# Reshaping a minibinder along a strand of a lasso peptide B2 protein

A phenylalanine on a loop, beside a strand available for pairing, marked this site on the lasso peptide biosynthesis B2 protein from Phenylobacterium sp. All structures and outcomes here were computed, and none was measured experimentally.

Target sequence: MMTPLAARVHGATVGSDLVFLDVARDAYVCLAGAAEAGRLCDGGAQIEIADRALHDTLEQAGLIGEIAIARHMAPLAARELGRLRAPVAPTDVLGGLTMTWASAAARRYQAPFADLIGWAQHRPWGPHDPMAEPCDRAIAVVTRFQRRWPWAVGRGLCLHRAFLLLTLLRQARCDAAWVFGVRTYPFEAHCWLQIGATVLDDPLTRLTAYTPLMTA

Starting minibinder: MDEYPPVRIVYEDDDDDGDLRVRAYITRNGLRILVMIGNSFDLSARERRRRMRRIVREQFGLTVRDR

Co-folded model of the target and the binder:
């Protein structure tokens, strides 16, 4: 039986497991071994369920709904960002302090996850272009961010780091996709930014362990 | 069915990010289920635990026993 995922729920199959992200509740749900009884289809907008127990569990948890909403995914990550070889400017050091201010501002408001995703999706651009390549502005922003961010080592979650970088990219009028992925055994979640198939701020080798389930 | 609910909530330090994750391990309808809260900015451990208890009760119909 083919059933839509709930409007703010995203899913992926990871090995033998089904994993969902409930954006409204800011929670991941991993159903161990459930891939034998349920198969995500239609780009992740629907799930084909063969087992009543799985269906009832998903329904009770509010993970399935009545209306299929299209899911748009960034292409699989294929390249790391090329780096500009620029000397460290004094403003790059001071910029690390500016990012600390932005980080503190975000923490102070304690924005719900759903609001951050809504902000990310409210973009003045059309759909993310899977063939896009980073422009020089985007490379410069990421390069400066990476110099500043190591200065503030130990600061925050991958969500926090990606949010700050996306904010800086938007100030520079650069569009980037915000990708959320999961792994199992152990269960962990990670998010990162892509322009097309180019990952901006992560090594590809880290990302091969993760299965993407949502792009904002 | 045993006397105690099949729910266990744990706090775990995560590796690289230094973030405190809250995980619930649930057995329901023959399924082993893991729920994790991990995208919220800067919630206290008490607030994360309270949110997890609400999710477990509302989405999975289970009562969490606190130790």
């Amino acid at each position: 039986m083919m059933t839509p995922l709930a409007a703010r729920v995203h899913g992926a199959t990871v090995g033998s497991d089904l994993v969902f992200l409930d954006v409204a509740r800011d929670a991941y749900v991993c159903l161990a071994g459930a891939a034998e009884a349920g198969r995500l289809c239609d780009g992740g907008a629907q799930i084909e369920i063969a087992d009543r127990a799985l269906h009832d569990t998903l329904e009770q948890a509010g993970l399935i709904g009545e209306i299929a909403i299209a899911r748009h995914m960034a292409p699989l990550a294929a390249r790391e960002l090329g780096r500009l070889r620029a000397p460290v400017a004094p403003t790059d050091v001071l910029g690390g302090l500016t990012m600390t201010w932005a980080s503190a501002a975000a923490r102070r408001y304690q924005a719900p996850f759903a609001d951050l995703i809504g902000w990310a999706q409210h973009r003045p651009w059309g759909p993310h272009d899977p063939m896009a390549e980073p422009c020089d502005r985007a490379i410069a922003v990421v390069t400066r961010f990476q110099r500043r961010w190591p200065w503030a080592v130990g600061r925050g979650l991958c969500l926090h780091r990606a949010f700050l970088l996306l904010t800086l990219l938007r100030q520079a009028r650069c569009d980037a996709a915000w990708v959320f992925g999961v792994r199992t055994y152990p269960f962990e979640a990670h998010c990162w930014l892509q322009i097309g198939a180019t990952v901006l701020d992560d090594p590809l080798t880290r990302l091969t362990a993760y299965t993407p389930l949502m792009t904002a | 069915m045993d006397e105690y609910p099949p729910v266990r909530i744990v706090y775990e330090d995560d590796d690289d990010d230094g973030d405190l994750r809250v995980r619930a391990y649930i057995t329901r309808n023959g399924l082993r289920i893991l729920v994790m809260i991990g995208n919220s900015f800067d919630l206290s451990a008490r607030e994360r635990r309270r949110r997890m208890r609400r999710i477990v009760r509302e989405q999975f119909g289970l009562t969490v026993r606190d130790r």

The binder's third strand paired with the target, its Arg32, Leu34 and Met36 making backbone hydrogen bonds to target Ala32, Cys30 and Tyr28. Binder Leu34 and Met36 also leaned on that phenylalanine, Phe187.

## Step 1: N29R, L34I, I37P

In the model, this variant seemed to bind far less strongly than the starting design, which remained the running best. Binder Asn29 had hydrogen-bonded to target Thr57, but the variant could not be placed reliably. Proline lacks a backbone NH and may have disturbed the third strand, though no swap was isolated.

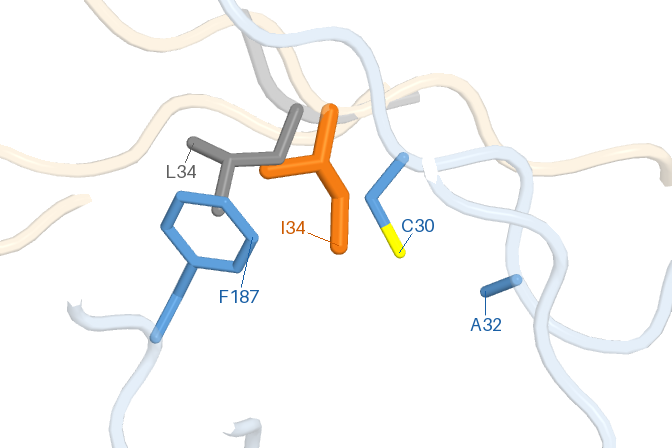
L34I with target Cys30, Ala32 and Phe187, the old side chain in gray, the new in orange and target residues in blue. The close-ups each come from a single predicted structure, whose polar contacts are dashed; the text goes by what most predictions agree on, which may be fewer bonds.

## Step 2: D19Q, L34W, S40I

This variant showed reduced predicted binding. Binder Trp34 kept its backbone pairing but left target Phe187 for Cys30 and Tyr185. Binder Ile40, lacking a hydroxyl, gave up serine's hydrogen bonds to target Asp26, which also lost its salt bridge to binder Arg51. Either region could explain the decline.

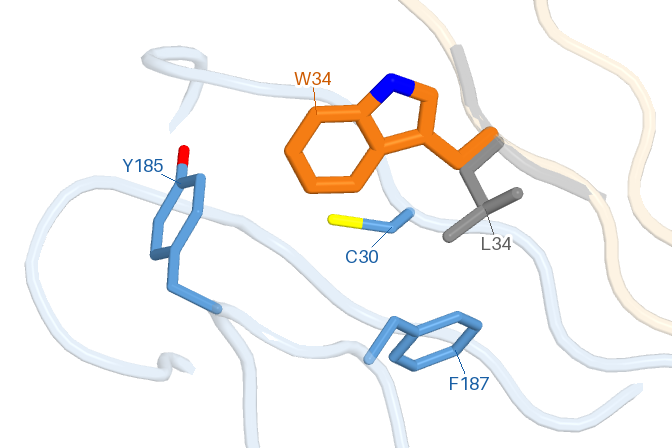
L34W with target Cys30, Tyr185 and Phe187.

## Step 3: D14S, D16T, R23K

Together these swaps were predicted to favor complex formation, and the variant became the running best. Binder Lys23 kept arginine's hydrogen bond to the target Phe187 backbone, while Ser14 and Thr16 only grazed the target. Binder Arg21 gained a salt bridge to target Glu188, perhaps because removing two carboxylates eased the approach to that acid.

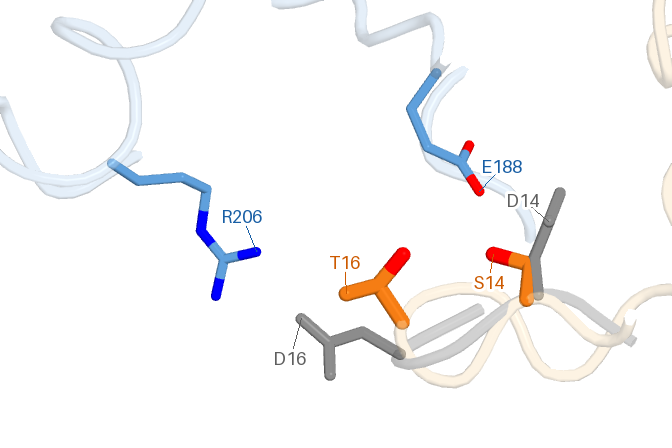
D16T and D14S with target Glu188 and Arg206.

## Step 4: K23A, R32M, Q59E

Predicted affinity went down sharply, and no dependable complex emerged. Alanine could not supply binder Lys23's hydrogen bond. In the binder helix, Gln59 had rested against target Arg25 and Ala61, so glutamate might have looked complementary, but its own effect could not be read.

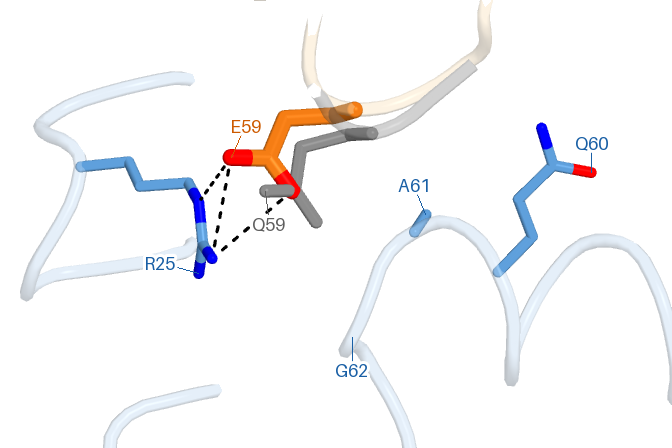
Q59E with target Arg25, Gln60 and Ala61.

## Step 5: R21K, R28Q, I37R

The modelled variant appeared to bind much less strongly than the running best. Binder Arg37 reached the target Arg25 backbone and Ala27, but Lys21 lost the bridge to target Glu188, and binder Gln28 made no lasting contact. The binder shifted and shed hydrogen bonds to target Phe187 and Thr57, probably outweighing its gains.

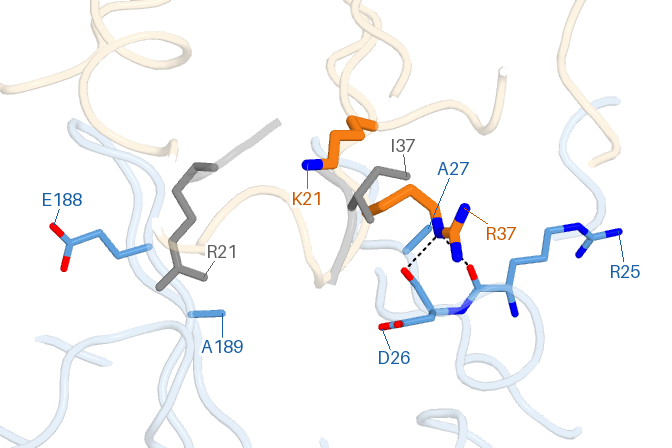
I37R and R21K with target Arg25, Ala27 and Glu188.

## Step 6: R21Y, V35L, M36L

This variant showed weaker computed binding. Binder Leu36 preserved methionine's contacts, and Leu35 met target Val29. Binder Tyr21 lay against target Glu188 and bonded to the Ala189 backbone, but could form no salt bridge. Binder Gly38 also lost its backbone bond to target Asp26, suggesting that the pairing had frayed.

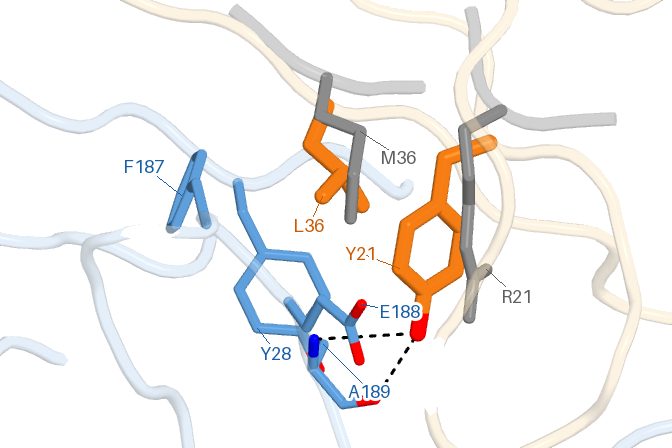
M36L and R21Y with target Tyr28, Phe187, Glu188 and Ala189.

## Step 7: V35F, L43F, Q59R

These swaps were predicted to strongly disfavor complex formation. Binder Arg59 brought a positive charge beside target Arg25, a likely repulsion where glutamine had been neutral. Binder Phe35 touched target Val29, binder Phe43 found no stable partner, and the Gly38 backbone bond disappeared again.

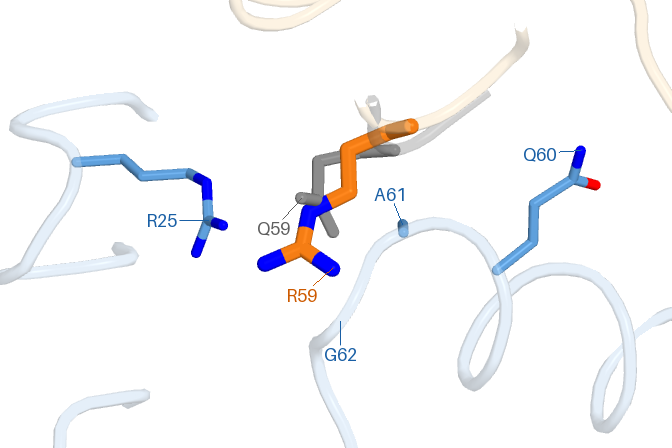
Q59R with target Arg25, Gln60 and Ala61.

## Step 8: D17N, N39D, F60A

Predicted affinity fell steeply. Trimming binder Phe60 removed its packing against target Ala61, and binder Arg21 lost its salt bridge. Binder Asn17 settled against target Cys158, while binder Asp39 brushed target Asp26. Lost helix packing and neighboring acids were both plausible costs.

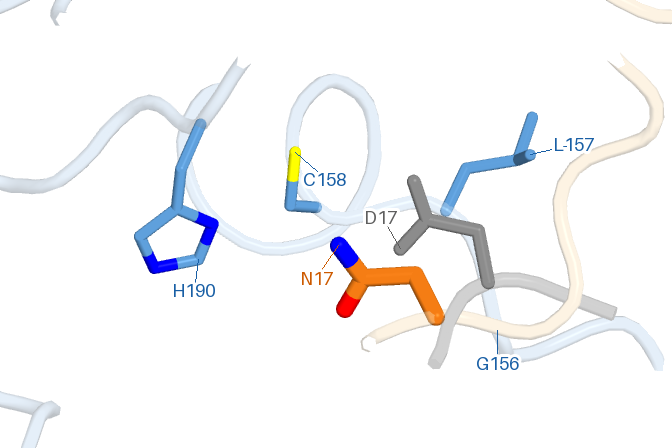
D17N with target Gly156, Leu157 and Cys158.

## Step 9: D17N, R21A, L31R

This variant seemed, by prediction, to bind less strongly than the running best. Binder Leu31 had covered target Leu54 and Thr57; arginine turned instead to target Leu31, Ala32 and Ala34 and bridged to Asp51. That apparently did not repay the losses, which included binder Arg21's bridge. Binder Asn17 remained peripheral.

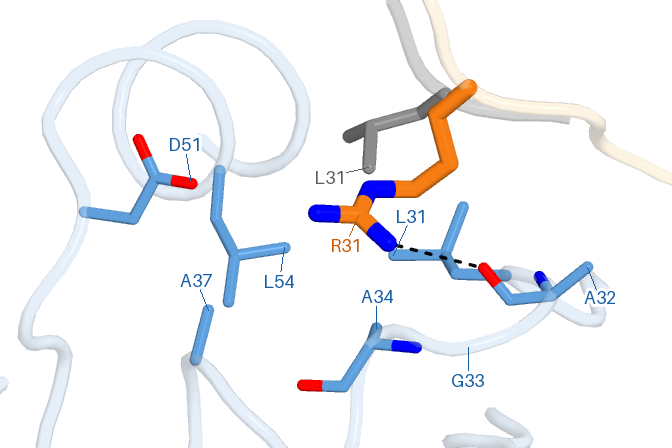
Binder L31R with target Leu31, Ala32, Asp51 and Leu54.

## Step 10: R21Q, L31M, G38A

The variant showed essentially unchanged predicted binding and was not kept. Binder Met31 retained leucine's partners, and Ala38 kept its backbone pairing while packing against target Tyr28 and Phe113. Binder Gln21 lost the bridge to target Glu188, so that bridge was probably either dispensable or offset by new contacts.

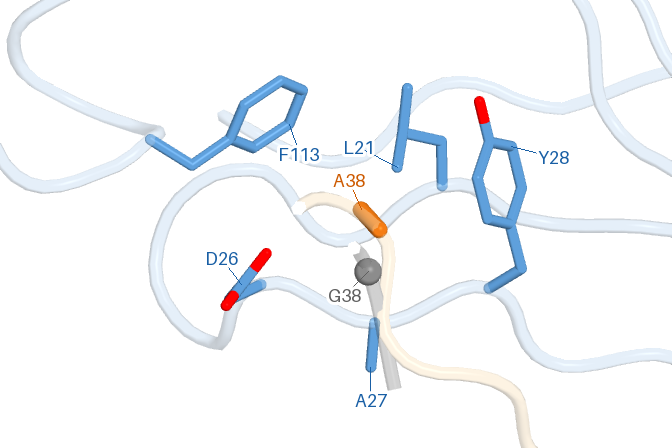
G38A with target Asp26, Ala27, Tyr28 and Phe113.

## Step 11: R32F, V35I, L43A

This combination was expected to heavily disfavor complex formation, and it gave no trustworthy bound structure. Binder Arg32 had paired with and lain against target Ala32, whereas binder Val35 and Leu43 had made little or no contact. Those contacts did not explain so large a loss.

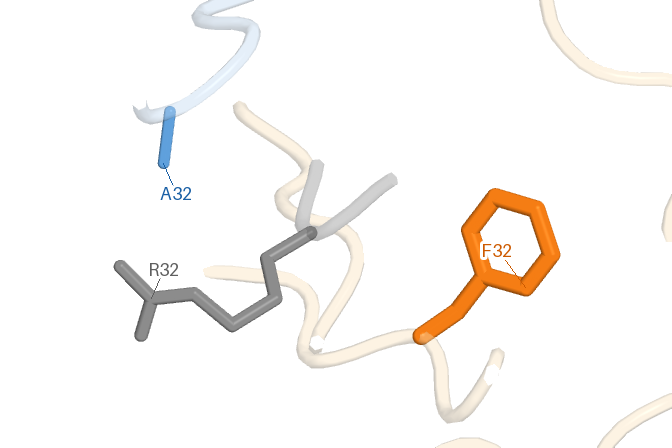
R32F with target Ala32, the variant superimposed on the earlier design's pose.

## Step 12: D19S, F41E, Q59M

Predicted affinity went up, making this the running best. Binder Phe41 had only skimmed target Gln110, but Glu41 hydrogen-bonded to the backbone of target Leu157, Cys158, Leu159 and His160. A helix began there, and free backbone NH groups at such sites suit a carboxylate.

Binder Met59 extended glutamine's packing to the hydrophobic target residues Val29 and Leu63, while binder Ser19 eased away from target Leu157. Both glutamate and methionine may have contributed.

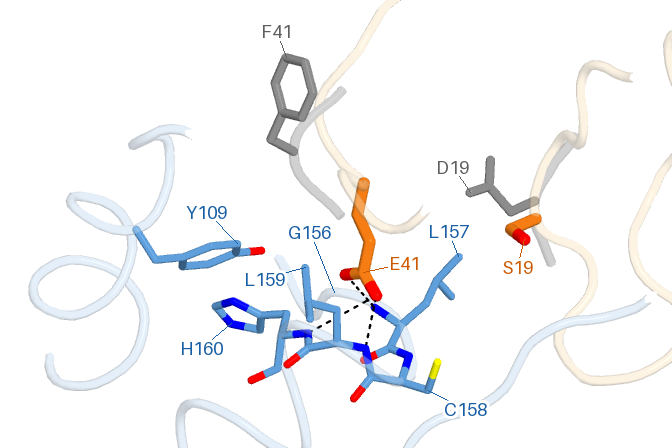
F41E and D19S with target Leu157 through His160, the old binder superimposed on the new pose.

## Step 13: L31M, M36W, E58I

In the model, this variant seemed to bind less strongly than the new running best. Binder Ile58 gave up glutamate's salt bridge to target Arg25. Binder Met31 kept leucine's contacts, and Trp36 added target Ala189, but binder Arg21 and Lys23 lost their hydrogen bonds to the nearby target backbone, possibly crowded by the indole.

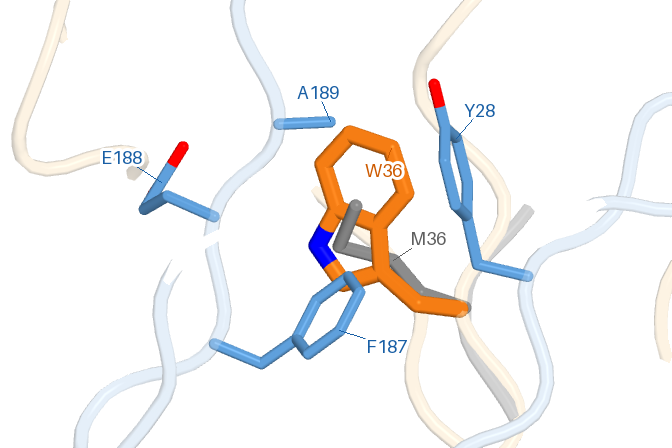
M36W with target Tyr28, Phe187 and Ala189.

## Step 14: G38S, E41Y, D42G

This variant showed about the same computed binding, so the running best stayed. Binder Tyr41 traded the helix-capping bonds for packing on target Tyr109, Gly156 and His160 and a bond to the Gly154 backbone. Binder Ser38 added hydrogen bonds to target Asp26 and Ala27, which may have compensated. Binder position 42 remained marginal.

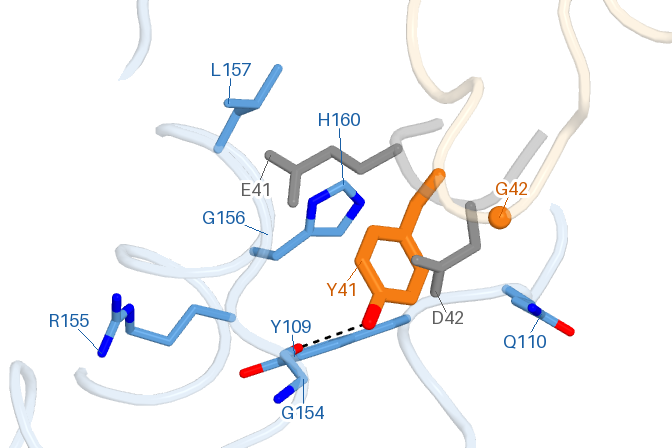
E41Y and D42G with target Tyr109, Gln110, Gly154 and His160.

## Step 15: D15V, R32S, L34I

These swaps were predicted to leave complex formation largely unaffected and were not carried forward. Binder Val15 replaced an acid near target Glu188 with packing on Pro186 and Glu188. Binder Ser32 and Ile34 kept their backbone pairing, and Ile34 still met target Phe187, suggesting that L34I alone had not caused the loss in step 1.

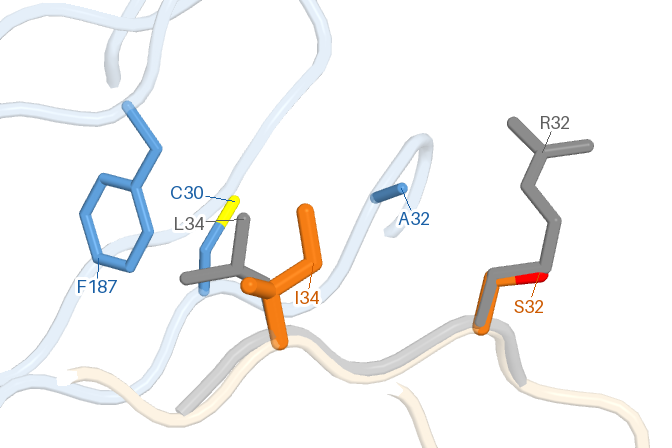
L34I and R32S with target Cys30, Ala32 and Phe187.

## Step 16: D17T, K23W, N39I

Predicted affinity went down. Binder Asn39 had hydrogen-bonded to target Asp26 and Tyr28 while nestling among Phe113, Leu159 and Phe180; isoleucine reached only target Leu157, from which binder Thr17 drew back. Binder Trp23 touched target Phe187 without lysine's hydrogen bond. Hydrophobic bulk apparently substituted poorly for those polar contacts.

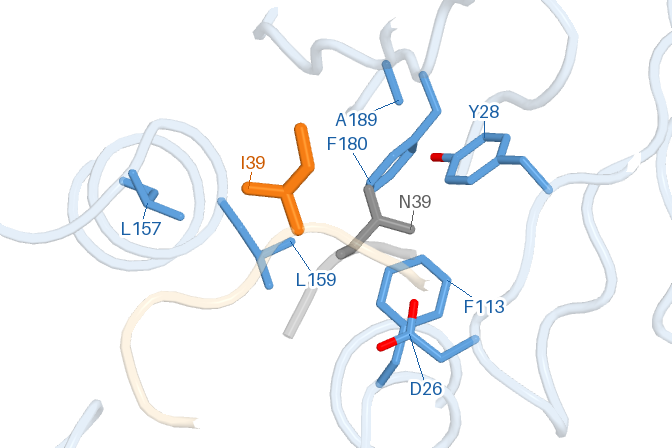
N39I with target Asp26, Tyr28, Phe113 and Leu157.

## The final design and what the target wants

The best design overall came from step 12 and carried D14S, D16T, D19S, R23K, F41E and Q59M. It was predicted to bind better than the start, with a confidently modelled interface.

Final sequence: MDEYPPVRIVYEDSDTDGSLRVKAYITRNGLRILVMIGNSEDLSARERRRRMRRIVREMFGLTVRDR

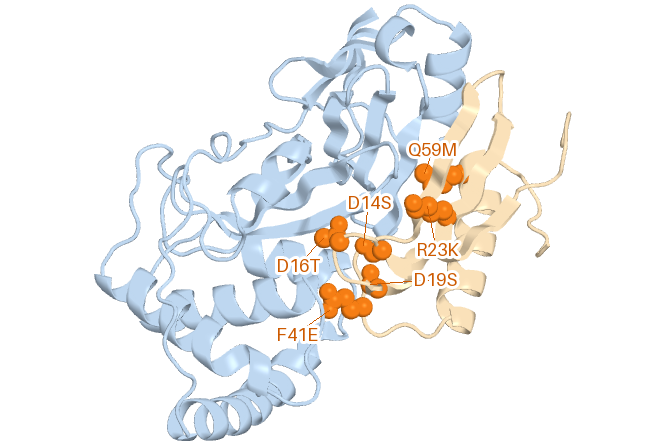
The final complex, with the target pale blue, the binder pale orange and side chains that differ from the start as orange spheres.

The predictions favored intact backbone pairing through binder positions 32, 34, 36 and 38, with leucine or methionine at 31, moderate hydrophobic side chains at 34 and 36 against target Phe187, and a small residue at 38.

Around that strand, they favored small neutral polar residues at binder positions 14 and 16, a hydrogen-bond donor at 23, and Asn39 and Ser40 facing target Asp26. Binder Glu41 suited the start of the target helix and binder Arg21 suited target Glu188, although variants replacing either could break even. On the binder helix, Glu58 complemented target Arg25, while binder Met59 and Phe60 supplied hydrophobic packing.

Because swaps always came in groups, the cautions are tentative. The predictions went against designs with proline in the pairing strand, tryptophan near target Phe187, anything larger than valine at binder position 35, or either charge at 59.